# An antibody Fv against a Bacillaceae cupin domain-containing protein

Target: MENIFNLQELMNKFKGSEHSYNEFFNTSSMSVGIYELKAGEIDTQQPHTEDELYFIISGESQMFVGENHFTVKDGSFVFVEKNVKHQFYDIKKDLTVIVIFSPAEYTLAK

Starting Fv, numbered sequentially along each chain: VH: QVQLVESGGGLVKPGGSLRLSCVSSGFTDSPYLMSWVRQAPGGGLEWVANIILPDDDTYYVDSVKGRFTSSRDNTKNSLFLQLNSLRAEDTGIYYCTRLRRSDYNWGQGTLVTVSS VL: DVVLTQSPLSLPVILGQPASISCRSSQSLLYKKGQNLLNWFQQRPGQSPRRLIYKASNRASGVPERFSGSGSGTDFTLEISRVEAEDVGIYYCMQTLDNTITFGQGTKVEIK

Co-folded model of the target and the binder:
């Protein structure tokens, strides 16, 4: 198991991938990936059964979490409780986002 | 105009070896994934090998593990597949493929025939 | 090992009519963030395959709008809304869930 990851190396590894979300770390207690959305893109994500913490590395967008709406930008952290509907919208600058699930994504799925 | 061109196929006896090449041209960016896919005469498509950039991590279908090795030479825009210990069931057209984002390109294939 | 099973394996079609091909996976192809890693390819007679659909429902560049993909998890469908003569060939589903690739058996589409 690797204990240290470098963001630029991960970005280079996933450069050219057709996936918007690329997971790079997974244990029974958490999973972590990089989520990328382009300006003007529609975020179609659905609620997850796990809690999520988003960290906006770069970009600018509106976001809702449940009924709460706010602006996110470089350095924003956003907590999303399990089973809560959430989406980025009005993406003004390409988003690069770290997403942390606890526990690992789909662990609690039926 | 982008292009993938395979070469190196031919007739070989069981137990023999061949080296396949695939030359890329016209691409303005690096691939994310390159693959070898084969098709037996009258048969379906079978994946043979992946090489994932930039670290060139390789993966193989079980039936060729230990016999086939894929590699590439970025300075020549070339992908290679070394075929060793060939068997009759390895006969087919071998395609080179290139994936980057939503673009998935295929070459025209090179024929490998393994026969006594 | 992921096994993809196509149905039907032979599909006679009538020009101008719709056509549908099913692909069933032995394992869920749902990857992270709702991404289904299922592709559809077309191989015309004497030609190399080309990709029609990726991630279950996204049409590849240059692919006519009459082709559409749907499905999630283990069950996927390719539809041709109005069959044209150039649609003759063999259609394959393909998965990329892990660092490996699996193809379905192929569905041969012929004009009747």
């Amino acid at each position: 198991m690797e204990n240290i990851f470098n963001l630029q190396e991960l970005m280079n590894k996933f450069k050219g991938s057709e996936h918007s979300y690329n997971e790079f770390f997974n244990t029974s207690s958490m999973s972590v990936g990089i989520y990328e959305l382009k300006a003007g893109e529609i975020d179609t994500q659905q609620p997850h059964t796990e809690d999520e913490l988003y960290f906006i590395i770069s970009g600018e967008s509106q976001m809702f979490v449940g009924e709460n709406h706010f602006t996110v930008k470089d350095g924003s952290f956003v907590f999303v409780e399990k089973n809560v509907k959430h989406q980025f919208y009005d993406i003004k600058k390409d988003l690069t986002v770290i997403v942390i699930f606890s526990p690992a994504e789909y662990t609690l799925a039926k | 105009q982008v292009q993938l061109v395979e070469s190196g196929g031919g007739l070989v006896k069981p137990g023999g070896s061949l080296r396949l090449s695939c030359v890329s041209s016209g691409f303005t960016d690096s691939p994310y994934l390159m693959s070898w896919v084969r098709q037996a005469p009258g048969g379906g498509l079978e994946w043979v090998a992946n090489i994932i950039l930039p670290d060139d991590d390789t993966y193989y279908v079980d039936s060729v593990k230990g016999r086939f090795t894929s590699s590439r030479d970025n300075t020549k825009n070339s992908l290679f597949l070394q075929l060793n210990s060939l068997r009759a069931e390895d006969t087919g057209i071998y395609y080179c493929t290139r994936l980057r984002r939503s673009d998935y390109n295929w070459g025209q294939g090179t024929l490998v025939t393994v026969s006594s | 090992d992921v096994v993809l099973t196509q149905s039907p394996l032979s599909l006679p079609v009538i020009l101008g009519q719709p056509a549908s091909i099913s692909c069933r996976s032995s394992q869920s192809l749902l990857y992270k963030k709702g991404q289904n890693l299922l592709n559809w390819f077309q191989q015309r007679p004497g030609q190399s395959p080309r990709r029609l659909i990726y991630k279950a429902s996204n049409r590849a560049s240059g692919v006519p709008e009459r082709f559409s993909g749907s499905g999630s998890g283990t069950d996927f469908t390719l539809e041709i809304s109005r069959v044209e003569a150039e649609d003759v060939g063999i259609y394959y589903c393909m998965q990329t869930l892990d660092n490996t690739i699996t193809f379905g058996q192929g569905t041969k589409v012929e004009i009747k």

All structures and binding outcomes here come from a model; none has been measured.

## CDR-H3 and CDR-L1

The first candidate is VH Leu99Tyr, at a CDR-H3 leucine that grazes target Glu18. In this binder, the edit is predicted to reduce binding sharply. No reliable complex emerges, perhaps because the ring lacks room in this setting.

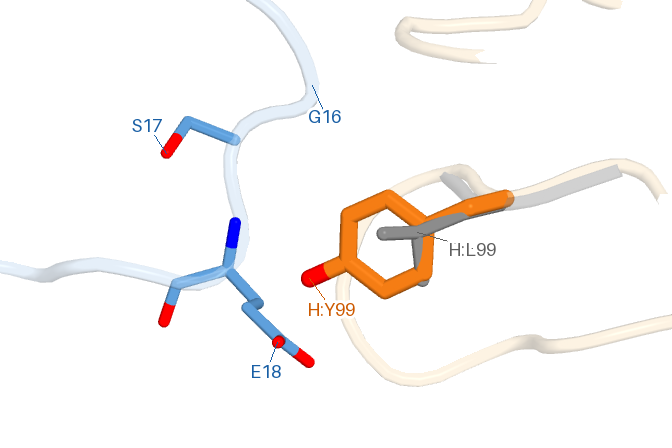
VH Leu99Tyr overlaid on the earlier pose by target Gly16, Ser17 and Glu18, with the old side chain gray, the new orange and the target blue. Dashes in these pictures mark polar contacts in a single prediction; some don't hold up in repeat predictions, and the text doesn't count them.

Next comes VL Lys33Phe + Leu37Gln, in CDR-L1. Lys33 fills a pocket of target Tyr21, His48, Val99 and Phe101, hydrogen-bonding to Gln45 and Tyr54 and pairing with Glu52; Leu37 touches target His19. Carrying these edits, the binder is expected to attach more firmly, and it becomes the running best. Phe33 trades those polar bonds for added packing on target Tyr35 and Gln45, while Gln37 hydrogen-bonds to His19. A ring plausibly suits this aromatic lining, though either edit could supply the gain.

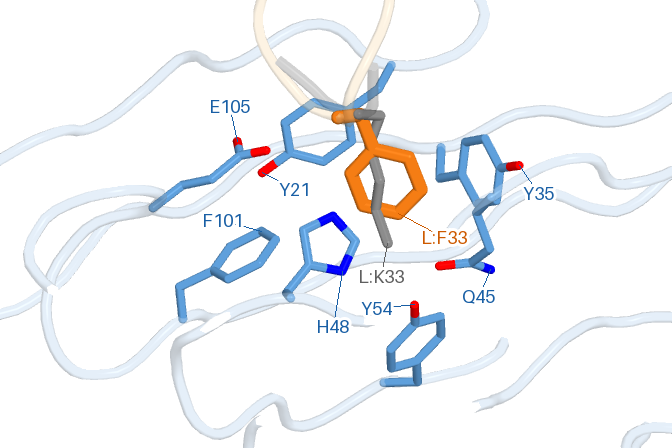
VL Lys33Phe among target Tyr21, Tyr35, His48 and Phe101.

VH Leu99Tyr is tried on this background, where the leucine rests against target Glu18. The variant's predicted affinity sinks far below the running best. Again no trustworthy pose appears, so the CDR-L1 changes evidently do not accommodate it.

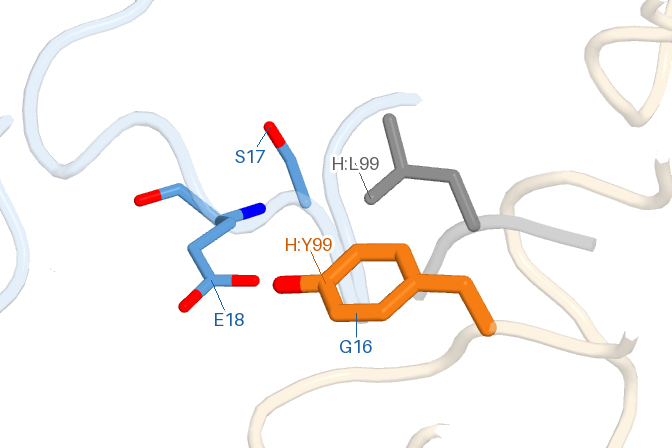
VH Leu99Tyr beside target Gly16, Ser17 and Glu18.

## The pocket around target Tyr21

In VL Leu30Asp + Phe33Asn + Gly34Trp + Tyr54Asn, the outgoing Leu30 and Gly34 contact target Tyr106, Phe33 fills the pocket, and framework Tyr54 skims target Glu18. The computed effect on binding is detrimental. Trp34 takes over the pocket, the other new residues find no stable partner, and the pose shifts. Supplying the ring from the neighboring position may cost contacts elsewhere, such as VH Tyr32 with target Phe14.

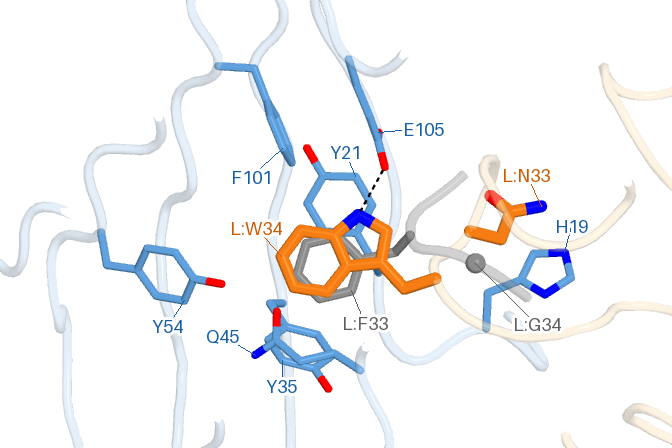
VL Phe33Asn + Gly34Trp near target Tyr21, Tyr35 and Phe101.

VL Lys32Tyr + Phe33His + Tyr54Lys + Lys55Tyr replaces the pocket ring, Lys32's salt bridge to target Glu23, Tyr54's faint contact with target Glu18, and Lys55's hydrogen bond to the Glu18 backbone. The prediction flags affinity as steeply down. Without a credible pose, the cause cannot be located.

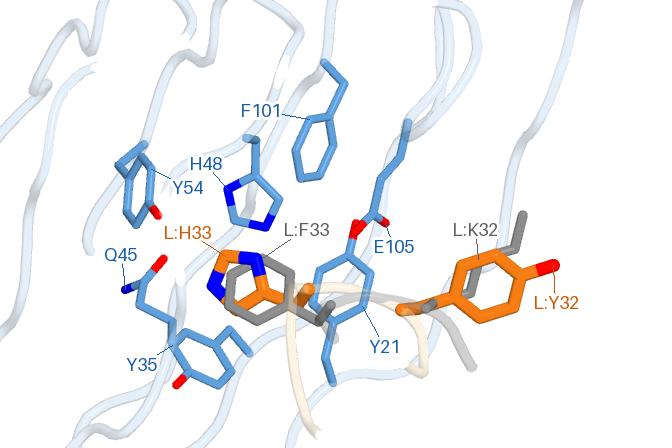
VL Phe33His + Lys32Tyr near target Tyr21, His48 and Glu105.

The next candidate is VH Tyr32Ala + Arg100Tyr + VL Phe33Leu. Tyr32 lies on target Phe14, Gly16 and Ser17, Arg100 on Gly16, and Phe33 in the pocket. Together the edits are predicted to reduce binding greatly. The complex is uncertain; removing two interface rings at once may sacrifice too much packing.

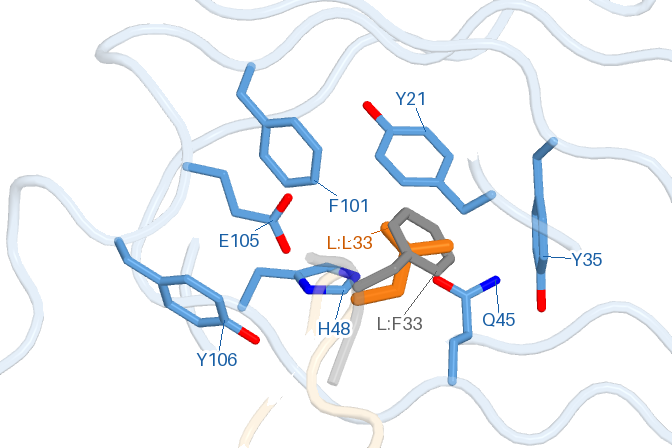
VL Phe33Leu among target Tyr21, Tyr35, His48 and Phe101.

## The target stretch from Asn12 to Tyr21

Consider VH Arg100Tyr + VL Leu30Ile + Gln35Glu + Asn99Asp. Arg100 touches target Gly16 and Leu30 target Tyr106; Gln35 packs on target His19 and bonds to the backbone of Ser20 and Tyr21; Asn99 has no regular partner. With these edits, the binder is expected to attach more firmly, and all are kept. Tyr100 extends to target Lys15, and Glu35 adds a bond to the Ser20 side chain despite sitting near the like-charged target Glu41. Ile30 and Asp99 make no lasting contact. Less positive charge near Lys15 may help, but no edit is isolated.

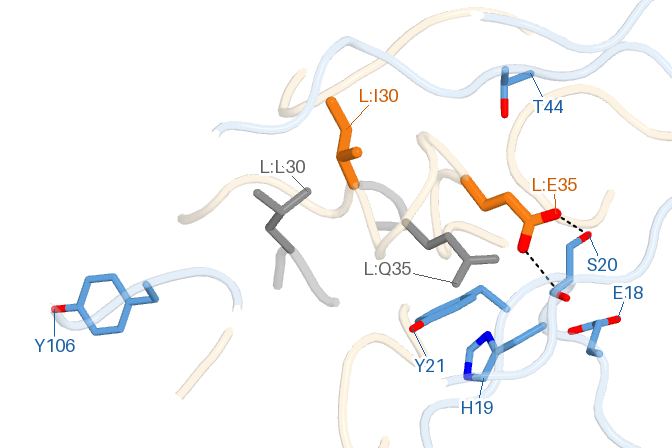
VL Gln35Glu + Leu30Ile with target His19, Ser20, Tyr21 and Tyr106.

In VH Pro31Asn + Leu99Tyr + VL Ile101Lys, only Leu99 starts with a steady contact, on target Glu18. This variant's predicted affinity rises above the running best, which it replaces. Asn31 meets target Asn12 and Lys13, Tyr99 covers Gly16 through Glu18 and bonds to the Ser17 backbone, and VL Lys101 forms a salt bridge with Glu18. The tyrosine that twice disrupted the modelled complex now fits, presumably because its companions or the intervening edits change its surroundings.

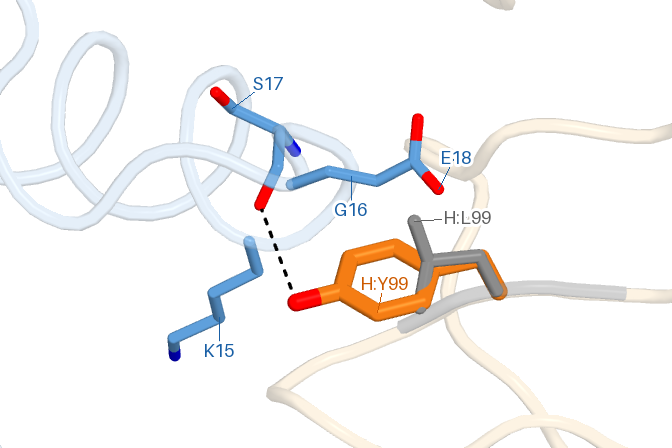
VH Leu99Tyr by target Lys15 to Glu18, with the old binder overlaid on the new pose.

VH Asn31Leu + Tyr99Thr + VL Asn58Tyr + Lys101Tyr revisits those three positions and adds Asn58, which touches target Glu41 and bonds to the Ile42 backbone. The computed effect is roughly neutral, and the running best stands. Leu31 disengages and the salt bridge disappears, while Tyr58 keeps the old contacts. Thr99 hydrogen-bonds to target Glu18 and VH Tyr32 gains packing, which may compensate.

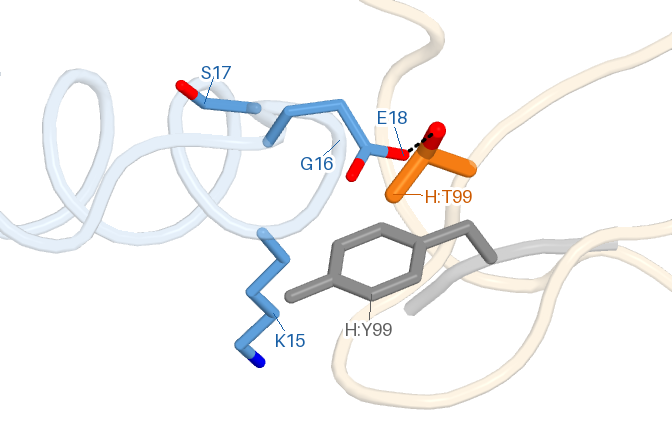
VH Tyr99Thr beside target Lys15, Gly16, Ser17 and Glu18.

VH Asn31Ser alone changes the residue lying on target Asn12 and Lys13. Predicted affinity registers as essentially flat, so Asn31 stays. Serine gives up Lys13 but bonds to the Asn12 backbone, apparently an even trade.

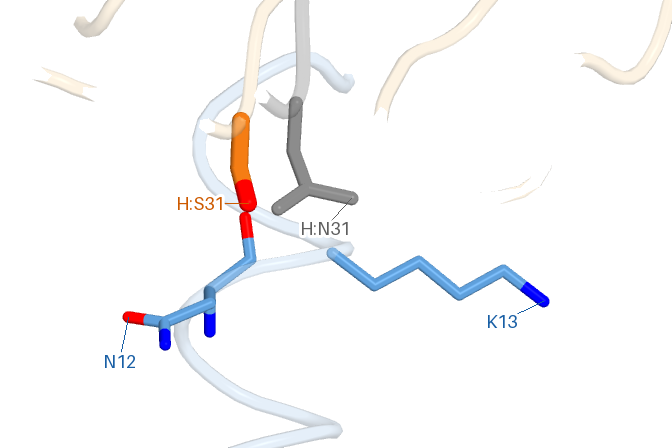
VH Asn31Ser beside target Asn12 and Lys13.

Next is VH Tyr100Val + Arg101Asn + VL Glu35Gln + Gln37Ile. Both VH residues pack on target Lys15, with Arg101 also bonding backbone to backbone; Glu35 holds target Ser20 and Gln37 touches His19. In this binder, the set is predicted to reduce binding. Most contacts survive, although Asn101 no longer packs on Lys15 and VL Tyr54 loses a bond to target Glu41. The contacts do not single out a cause.

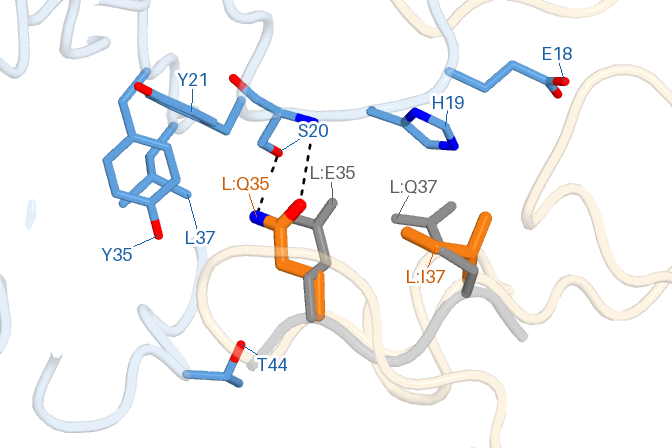
VL Glu35Gln + Gln37Ile near target His19, Ser20 and Tyr21.

## The pocket and the CDR-H3 contacts

VH Tyr99Leu + VL Phe33Lys + Gln37Phe + Thr96Ser alters the residue over target Gly16 to Glu18, the pocket ring, Gln37 on target His19, and Thr96, which contacts Glu18 and His19. Carrying these edits, the binder is expected to attach far less firmly. No dependable pose results. Leu99 and Lys33 both worked in the starting model, so the combination or its context is probably responsible.

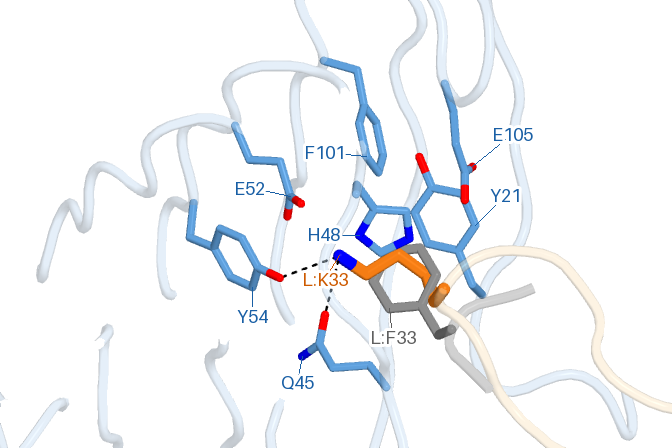
VL Phe33Lys among target Tyr21, His48, Glu52 and Phe101.

VH Tyr99Phe + VL Phe33Arg removes the hydroxyl from the ring bonded to target Ser17 and puts a charge in the pocket. The variant's predicted affinity falls below the running best. Phe99 keeps its packing but loses the hydrogen bond. Arg33 bonds to target His48, loses target Val99 and forms no salt bridge with Glu52. The missing bond or a poorly compensated charge could explain the drop.

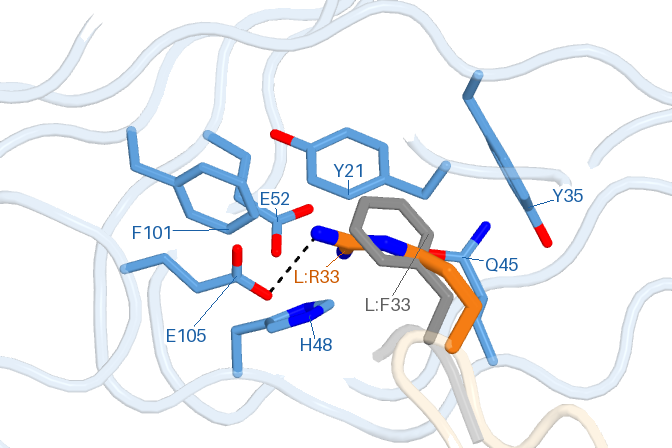
VL Phe33Arg among target Tyr21, His48, Glu52 and Phe101.

VH Arg101Asn now comes alone; the arginine bonds backbone to backbone with target Lys15 but brings two positive charges together. The computed effect is favorable, and the edit joins the running best. Asn101 keeps the backbone bond and packing and adds a hydrogen bond to target Lys38, probably also relieving repulsion. The earlier loss with this edit therefore likely arose from its companions.

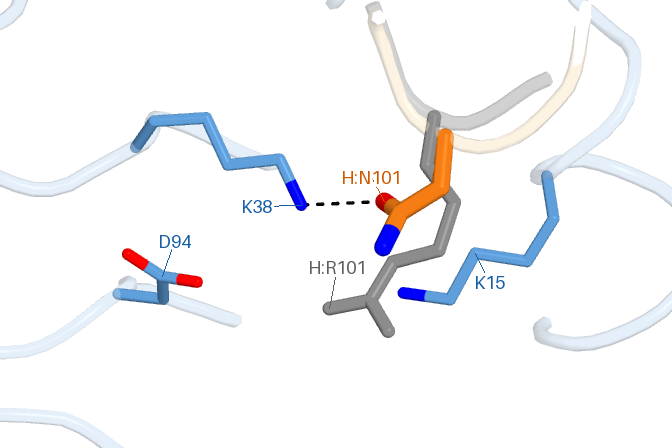
VH Arg101Asn with target Lys15, Lys38 and Asp94.

In VH Asn101Arg + Tyr104Phe + VL Tyr31Asp + Phe33Lys, the outgoing residues hold target Lys15 and Lys38, Glu18, His19 and the pocket, respectively. The prediction marks affinity as sharply down. No convincing complex forms, plausibly because several anchors are disturbed together.

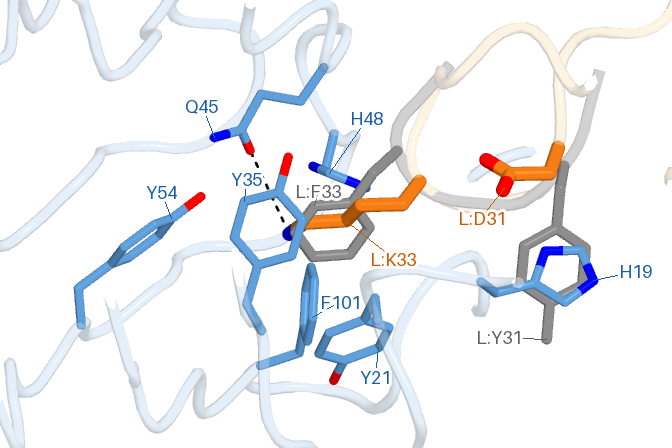
VL Phe33Lys + Tyr31Asp near target His19, Tyr21 and Phe101.

## The whole interface

The overall best carries VH Pro31Asn + Leu99Tyr + Arg100Tyr + Arg101Asn and VL Leu30Ile + Lys33Phe + Gln35Glu + Leu37Gln + Asn99Asp + Ile101Lys. It is predicted to bind far better than the start, with a confidently modelled interface.

Final Fv: VH: QVQLVESGGGLVKPGGSLRLSCVSSGFTDSNYLMSWVRQAPGGGLEWVANIILPDDDTYYVDSVKGRFTSSRDNTKNSLFLQLNSLRAEDTGIYYCTRYYNSDYNWGQGTLVTVSS VL: DVVLTQSPLSLPVILGQPASISCRSSQSLIYKFGENQLNWFQQRPGQSPRRLIYKASNRASGVPERFSGSGSGTDFTLEISRVEAEDVGIYYCMQTLDDTKTFGQGTKVEIK

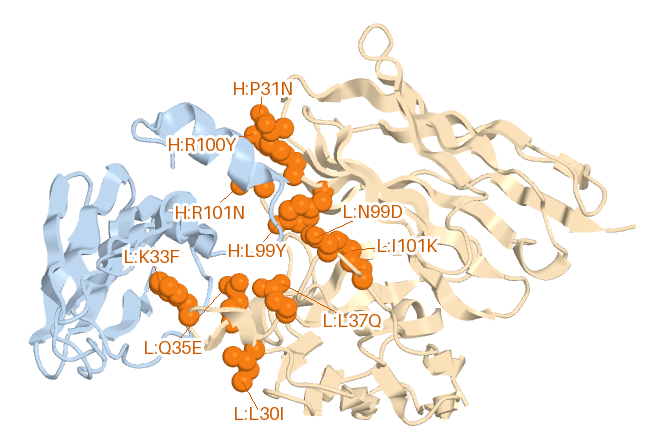
The final complex, with the target pale blue, the binder pale orange and side chains that differ from the start as orange spheres.

The predictions favor phenylalanine at VL 33, in the pocket of target Tyr21, Tyr35, His48, Val99 and Phe101. Every candidate replacing it fares worse, though each carries other edits too. Near target Lys15 and Lys38 they favor neutral side chains: asparagine at VH 101, the only gain traced to a single edit, alongside tyrosine at VH 100.

Along target Glu18 to Ser20, the favored design offers polar partners: VH Tyr104 and VL Lys101 for Glu18, VL Tyr31 and Gln37 for His19, and VL Glu35 for Ser20. VL Tyr54 and Lys55 hold target Glu41. VH 31 accepts asparagine or serine, and VH 99 accommodates tyrosine or threonine given suitable surroundings.

The predictions argue against positive charge at VH 101, against moving Tyr99 into VH without its supporting context, and against replacing the pocket ring together with other anchors.